# Side-chain replacements in a nanobody against 3-dehydroquinate dehydratase

Target, 3-dehydroquinate dehydratase from Lactobacillaceae: MTTKAVKLGRTELGVGRPKIAVPITGHTQEDIIAQAEKIYPEQPDIVEWRIDFFDDVTSKGLLKNAAVSLRTALKDIPILTTFRTKGEGGETLLSDQEYFDICRNILEFNQTDALDVELYHDTESVKSIVSEASEAGVVTIMSNHDFDKTPEQDDMVDRLVQMEKLGADVAKIAVMPHSTDDVLKLMSATNQAQNTLSTPVITMSMGDLGKVTRLSGEVFGSTVTFATVGAASAPGQIPLTNLRQELDDLKLN

Starting nanobody, numbered sequentially along the chain: QVQLQESGGGLVQAGGSLRLSCAASGISISSKEVAWYRQTPGKQRERIAIITTDGKIDYVDSVKGRFTISRDDAKNTMYLQMNSLIPEDTAVYYCNLVLLLDSAALHFWGRGTQVTVSS

Folding the sequences together gives this model.
């Protein structure tokens, strides 16, 4: 199966080595812009705006102001806007209705290149937001996160296949390993998914134990990896400058 | 295991001062978001002071100028210096550490320490 390339602003997913995403987690518009200004000179491939950290995320007007300002600060760096729900590791607890309202607001503002859509919500609502994103010209990255364990290989592949069936442009899972077997299982599932799906996939085995999956996505088929600007300070995090060197060293010819 | 352990709470007269400490084990606080929250009975926890991942410090208006958050990365400890205390500052105070893990934010909390300001 040949992976379809997905254009995301000035970059392309599913082609070449893994693209590097850097998160922004500001609680206020001032904090968001300060982080963006620190990140911009480093020129990551993608900036992920974690709007679940934004204190005013449920205010449409304040969210729009932040979105416009962030677009300006990042210029042509592709933006992925993500509300990560609390059940999947996010900052803020909202109802399903509030979650989808925020997603729709983000699409309406027309300031983002991609939108994260979580797999496990009401299926018709998920299909609806994917269709609305397509109509707005916004790439959908459908996601699922397991912070407790690594599911069986077939289960992980089935989740990724379901994301493609629901119309996502990119399919993403992140899982928590408790053994080296779990890390290998995630890599094996990714390779199987790459041969099964036509959409690009993003996968990772979380934490310090899964750190190798942040470096080696070109080998096992993950198209995006995540880094921080500045020094790594948490298990599994890698600074952007180090990750670039490591991806260069691991580049396939 | 990640653990946060607060100390320094207690009873103090209005106008007085306290210094809260929060020692972390099982995780480094360096370059992570750290914060102090407080909670009065029947209300949700309120974030009152924060050091963001890029080192920016912010306070809610009710404590600005009176409270100072700080960190000592070598001791893996964060602090809240509380000056000019008023009875309205009476609450349980919690330290908080945020770990970004891929697309997730994991919060670690201390058990809380009671601060009581008598008039």
């Amino acid at each position: 199966m040949t992976t379809k390339a997905v254009k995301l602003g000035r970059t392309e997913l599913g082609v070449g080595r893994p693209k590097i995403a850097v998160p922004i987690t500001g609680h206020t518009q001032e904090d968001i812009i300060a982080q963006a200004e620190k990140i911009y000179p480093e020129q990551p491939d993608i900036v992920e705006w974690r709007i679940d950290f934004f204190d005013d995320v449920t205010s449409k007007g304040l969210l729009k102001n932040a979105a416009v300002s962030l677009r300006t600060a990042l210029k042509d760096i592709p933006i992925l806007t993500t509300f990560r729900t609390k059940g999947e590791g996010g900052e803020t607890l909202l109802s399903d209705q509030e979650y989808f309202d925020i997603c729709r607001n983000i699409l309406e503002f027309n300031q983002t290149d991609a939108l994260d859509v979580e797999l496990y919500h009401d299926t018709e609502s998920v299909k609806s937001i994917v269709s609305e994103a397509s109509e707005a010209g916004v790439v959908t990255i459908m996601s699922n996160h397991d912070f407790d364990k690594t599911p069986e290989q077939d289960d992980m592949v089935d989740r990724l296949v379901q994301m493609e069936k629901l119309g996502a442009d990119v399919a993403k899972i992140a899982v928590m390993p408790h053994s080296t077997d779990d890390v290998l299982k995630l890599m094996s599932a990714t390779n199987q998914a790459q041969n099964t799906l036509s959409t690009p996939v993003i996968t990772m085995s979380m934490g310090d134990l899964g750190k190798v999956t942040r470096l080696s996505g070109e080998v096992f088929g993950s198209t995006v990896t995540f880094a921080t600007v500045g020094a790594a300070s948490a298990p599994g995090q890698i600074p952007l400058t180090n990750l670039r060197q490591e991806l260069d060293d691991l580049k396939l010819n | 295991q990640v653990q946060l352990q607060e100390s320094g709470g207690g009873l103090v007269q209005a106008g007085g001062s306290l210094r809260l400490s929060c020692a972390a084990s099982g995780i480094s606080i360096s370059s992570k978001e750290v914060a102090w929250y407080r909670q009065t009975p029947g209300k949700q926890r309120e974030r009152i002071a924060i050091i963001t991942t890029d080192g920016k410090i912010d306070y809610v208006d009710s404590v600005k100028g009176r409270f100072t958050i700080s960190r000592d990365d070598a001791k893996n400890t964060m602090y809240l210096q509380m000056n000019s205390l008023i009875p309205e500052d009476t609450a349980v105070y919690y330290c908080n550490l945020v770990l970004l893990l891929d697309s997730a934010a994991l919060h670690f909390w201390g058990r809380g320490t009671q601060v009581t300001v008598s008039s």

Every structure and outcome below was computed, not measured in an assay.

1. The first candidate carried D102T in the nanobody's CDR3. The starting design had no reliable placement on the target, so Asp102 had no assignable partners. The replacement was predicted to be damaging, and the starting design remained the parent sequence. Thr102 could not be placed either. Losing the negative charge may have mattered, but no contacts were available to show it.

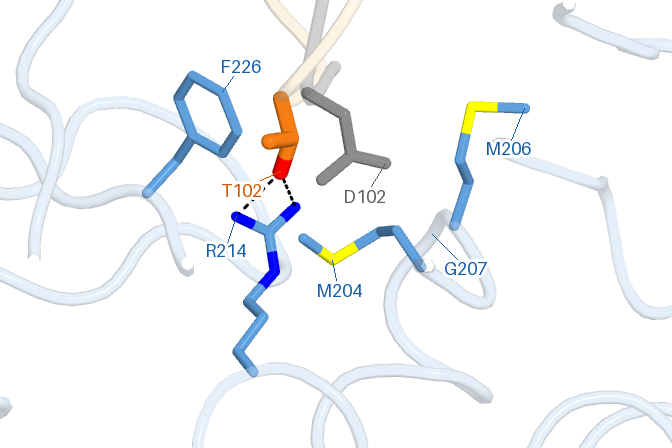
Nanobody replacement D102T near target Met204, Met206, Gly207 and Arg214, with the old side chain gray, the new one orange and target residues blue. The close-ups each come from a single predicted structure, whose polar contacts are dashed; only those that persist from model to model count as bonds in the text.

2. D58K reversed a charge in CDR2, where Asp58 had no established contact. The modelled interaction was essentially unchanged, and the parent sequence was kept. With the pose still uncertain, there was no sign that either charge was preferred.

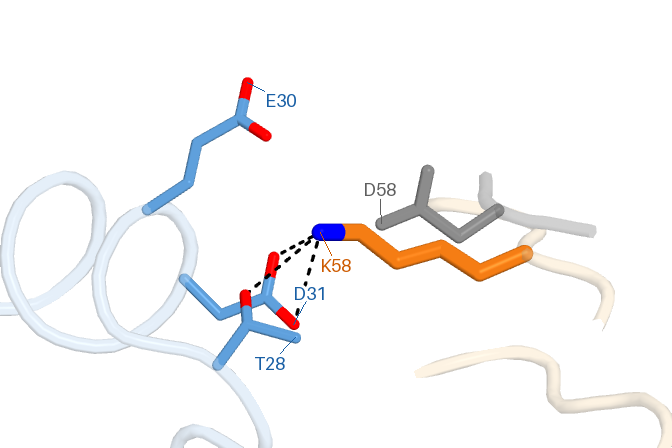
D58K, with target Thr28, Glu30 and Asp31.

3. L101I exchanged Leu101 of CDR3, whose partners were unresolved, for its beta-branched isomer. This was predicted to be tolerated, though it offered no gain and was not retained. Ile101 lay against target Met206, a reasonable pairing of two nonpolar side chains.

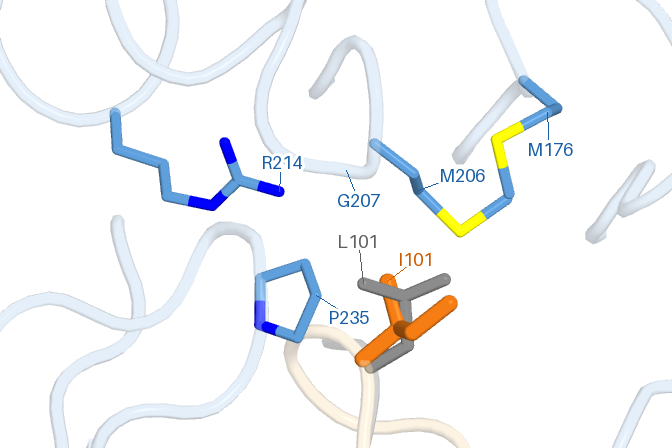
L101I, with target Met176, Met206, Gly207, Arg214 and Pro235.

4. L100N put a polar amide in place of the neighboring Leu100, which also lacked defined contacts. The change was computed to be unfavorable and was dropped. The complex remained poorly defined, so a need for leucine's nonpolar bulk could only be inferred.

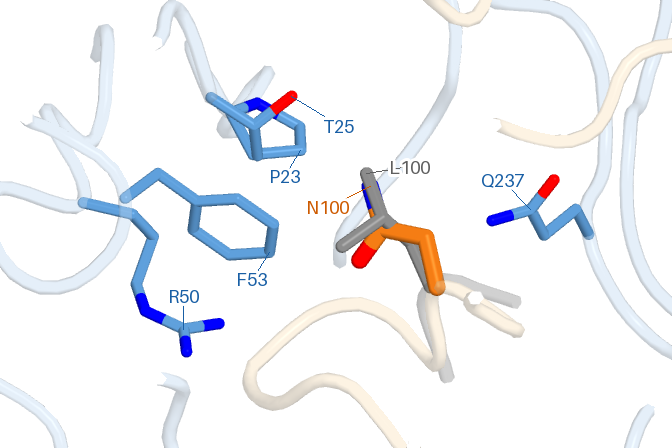
L100N, with target Pro23, Thr25, Arg50, Phe53 and Gln237.

5. L100P replaced the same unplaced leucine with proline. The modelled interaction got weaker, and Leu100 stayed. No dependable pose emerged. Proline restricts the backbone and lacks an amide hydrogen, but the simplest reading of both replacements at this position was that neither supplied leucine's projecting hydrophobic side chain.

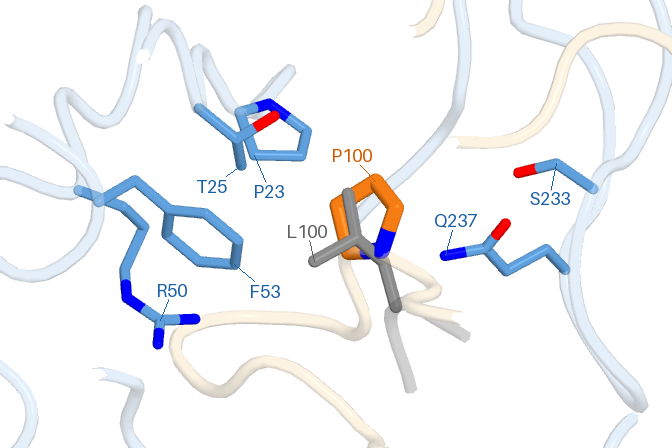
L100P, with target Pro23, Thr25, Arg50, Phe53, Ser233 and Gln237.

6. L101V shortened Leu101, still without known partners in the parent sequence. It was expected neither to help nor to hurt, and was set aside. Val101 had no trustworthy placement. Together with the isoleucine result, this suggested some latitude among aliphatic side chains here.

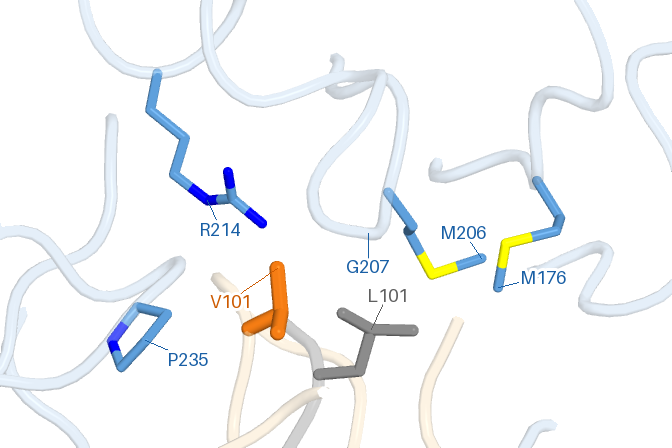
L101V, with target Met176, Met206, Gly207, Arg214 and Pro235.

7. S30T added a methyl group to Ser30 in CDR1, for which no contact could be assigned. The computed effect was neutral, leaving the parent sequence as it was. The pose stayed unresolved and gave no structural explanation.

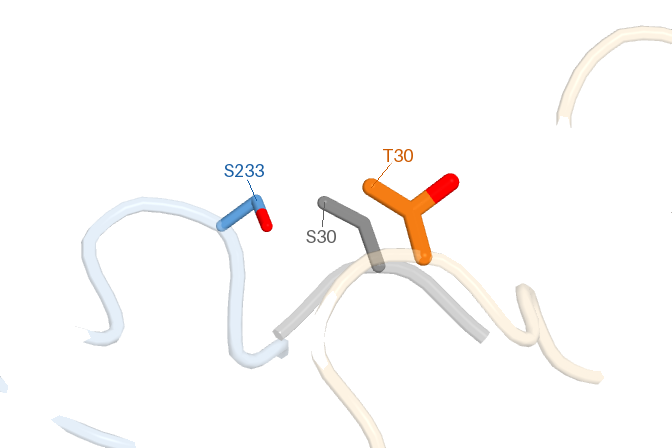
S30T, with target Ser233.

8. D54G removed the side chain of Asp54 in CDR2, another residue without a defined partner. The replacement was predicted to be advantageous, and this candidate became the parent sequence. The nanobody now had a credible pose, with Gly54 just grazing target Asp31. An aspartate there would plausibly have been repelled by that carboxylate. Glycine's small size and backbone freedom may also have let the loop settle against the target.

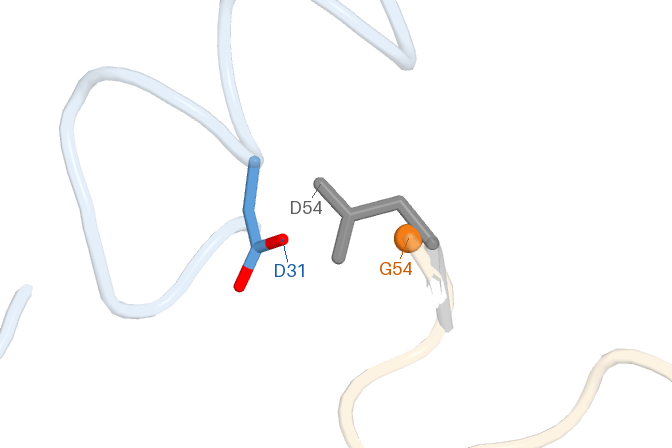
D54G, with target Asp31 and the old nanobody superimposed on the new pose.

9. G26T added a side chain in CDR1, where Gly26 only brushed target Pro235. The change was predicted to be tolerated without benefit and was not carried forward. Thr26 remained marginal to Pro235, while nanobody Ser28 gained contact with target Ser233. Position 26 seemed too peripheral for threonine to matter.

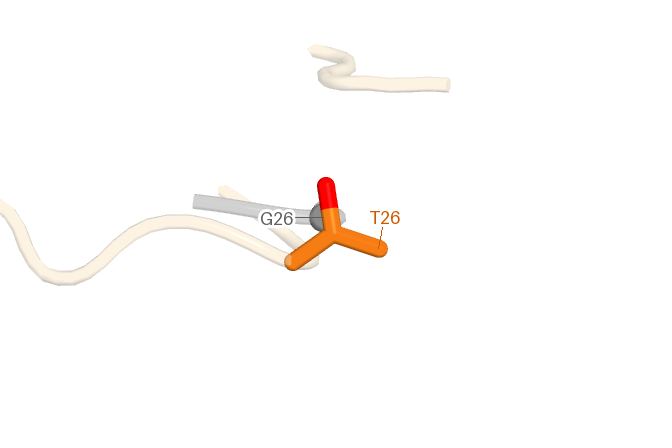
G26T, with no target residue near enough to be drawn.

10. This candidate combined G26S, T53N, D102P and A104V. In the parent sequence, Gly26 brushed target Pro235, Thr53 hydrogen-bonded to target Gln35, and Ala104 rested on target Phe147. Asp102 packed against the target's Met204 and Arg214, formed a salt bridge with that arginine, and hydrogen-bonded to the backbone of Gly207. The combination was computed to be strongly unfavorable and was discarded. The defined pose was lost. Proline could not reproduce the polar bonds of Asp102, making it a likely contributor, but the four effects could not be separated.

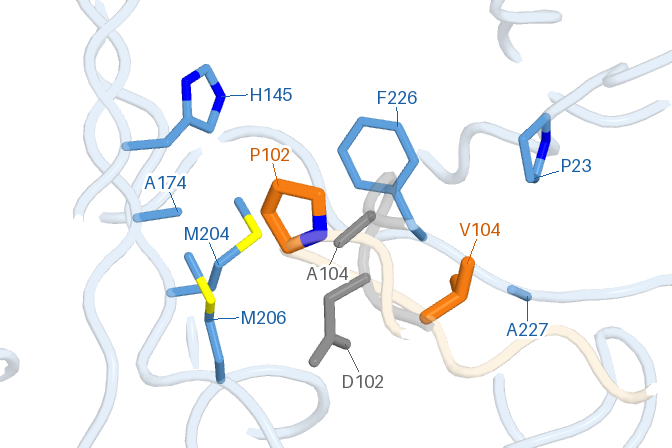
D102P and A104V, with target residues including Pro23, His145, Met204, Met206 and Phe226.

11. S103G trimmed Ser103 in CDR3, which touched target Phe226 and hydrogen-bonded through its backbone to target Arg50. The modelled interaction got stronger, and Gly103 joined Gly54 in the parent sequence. The Arg50 bond survived, although the Phe226 contact did not. Nanobody Ala105 gained a backbone-to-backbone hydrogen bond with target Gly89 and packed against Glu91. Meanwhile, nanobody Ile27, Val98 and Leu101 lost their packing on target Ala234, Phe53 and Gly207, respectively. Glycine probably let the loop reseat itself, with the new backbone pairing outweighing those losses.

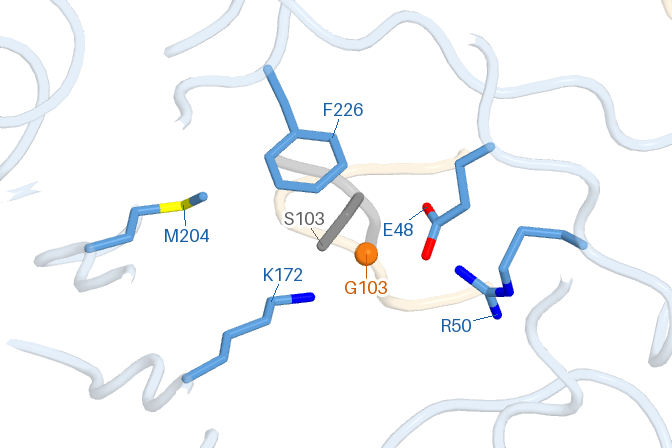
S103G, with target Glu48, Arg50, Lys172, Met204 and Phe226.

12. D102Y introduced an aromatic ring at Asp102, which then lay against target Met204 and Met206 while bonding to Gly207 and Arg214. This was predicted to be severely damaging, so the aspartate was kept. Tyr102 packed on target Met204, Arg214 and Phe226 but made neither the salt bridge nor the backbone hydrogen bond. Nanobody Leu100 also lost contact with target Phe53. Packing apparently could not substitute for a compact carboxylate, an inference consistent with the threonine and proline candidates.

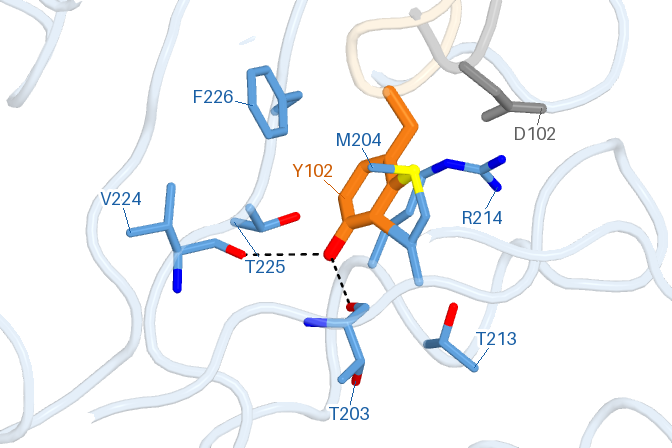
D102Y, with target residues including Met204, Thr213, Arg214 and Phe226.

13. G26M, I27F and V34M in CDR1 were combined with D58N in CDR2. Gly26 and Val34 had no persistent target contact, while Ile27 lightly touched target Ser233 and Asp58 lightly touched target Thr28. The set was computed to be favorable, and all four replacements entered the parent sequence. Phe27 now packed against Ser233, neither methionine made steady contact, and Asn58 stayed marginal to Thr28. Nanobody Lys56 gained packing on target Ala34, while Leu99 lost it on target Ala234. The larger ring at position 27 may have contributed, but no replacement in the set was tested alone.

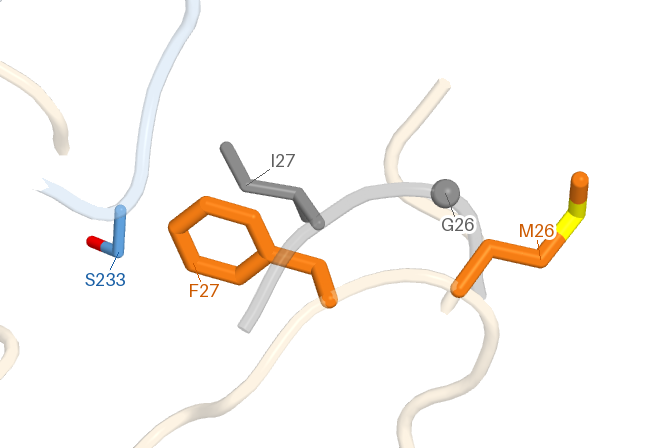
I27F and G26M, with target Ser233.

14. A104L enlarged Ala104, the CDR3 residue resting on target Phe147. The replacement was expected to hurt and was not adopted. Leu104 reached target Gly89 as well as Phe147, and nanobody Phe27 and Asp102 gained packing on target Ala234 and Met204, respectively. These added contacts did not explain the decline. Leucine may have crowded the loop near Gly89, although that remained conjecture.

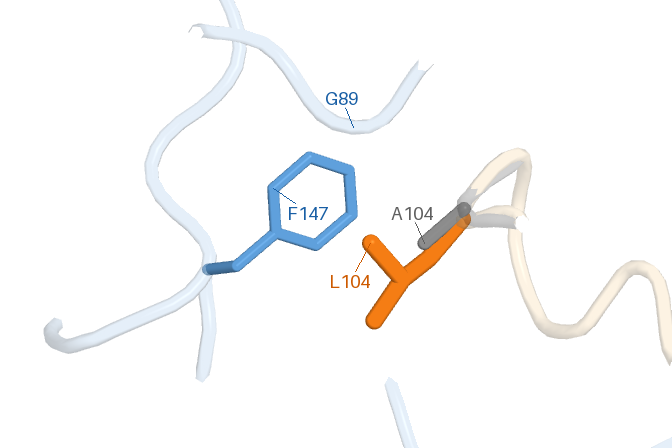
A104L, with target Gly89 and Phe147.

15. K56D reversed the charge of Lys56 in CDR2, which lay along target Glu30, Asp31 and Ala34 and formed a salt bridge with Glu30. The modelled interaction got weaker, and the lysine was retained. Asp56 hydrogen-bonded to the backbone of Asp31 but brought its negative charge close to both target carboxylates. Nanobody Thr53 gained a hydrogen bond to target Gln35, and Asp102 gained packing on Met204. Trading a salt bridge for repulsion probably outweighed these additions.

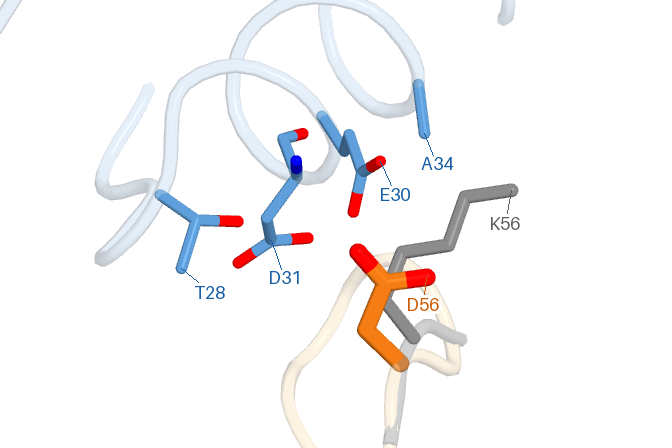
K56D, with target Thr28, Glu30, Asp31 and Ala34.

The best design overall was candidate 13, carrying G26M, I27F, V34M, D54G, D58N and S103G. Its predicted interaction was far stronger than that of the starting design, and its interface was modelled with confidence.

Final sequence: QVQLQESGGGLVQAGGSLRLSCAASMFSISSKEMAWYRQTPGKQRERIAIITTGGKINYVDSVKGRFTISRDDAKNTMYLQMNSLIPEDTAVYYCNLVLLLDGAALHFWGRGTQVTVSS

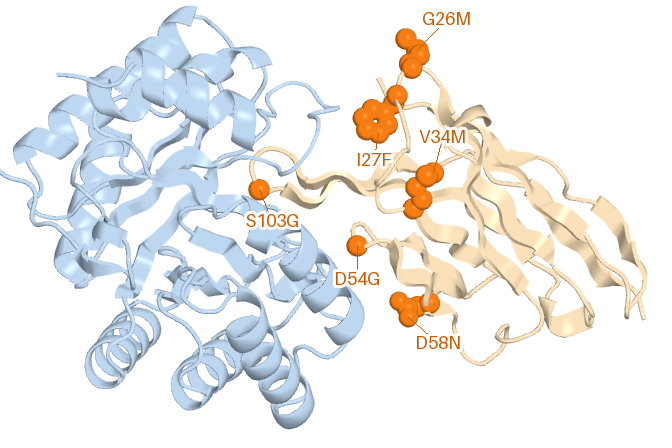
The final complex, with the target pale blue, the nanobody pale orange and side chains that differ from the start as orange spheres.

In CDR3, the predictions favored a small acidic side chain at position 102, where aspartate paired with target Arg214 and the Gly207 backbone. Leucine was preferred at 100, packing on target Pro23 and Phe53 while its backbone bonded to Gln237. Position 101 accepted other aliphatic residues, at least in the starting design. Small residues suited what followed: Gly103 bonded through its backbone to target Arg50, and Ala104 rested on Phe147. Ala105 paired with target Gly89, and His107 hydrogen-bonded to Glu91, though neither position was varied.

In CDR2, the predictions favored complementing the acidic target helix bearing Glu30 and Asp31. Lys56 supplied a positive charge, while Gly54 and Thr52 hydrogen-bonded to Asp31. Nearby, nanobody Glu33, Ile50 and framework Arg47 met target His27, and Arg47 formed a salt bridge with target Asp55; these contacts went untested. In CDR1, Phe27 and Lys32 packed on target Ser233, with the value of the aromatic ring itself unresolved.

The predictions argued against acidic residues at nanobody positions 54 and 56, loss of the carboxylate at 102, asparagine or proline at 100, and added bulk at 103 or 104. Matched charges and well-placed backbone hydrogen bonds appeared to matter more than extra packing.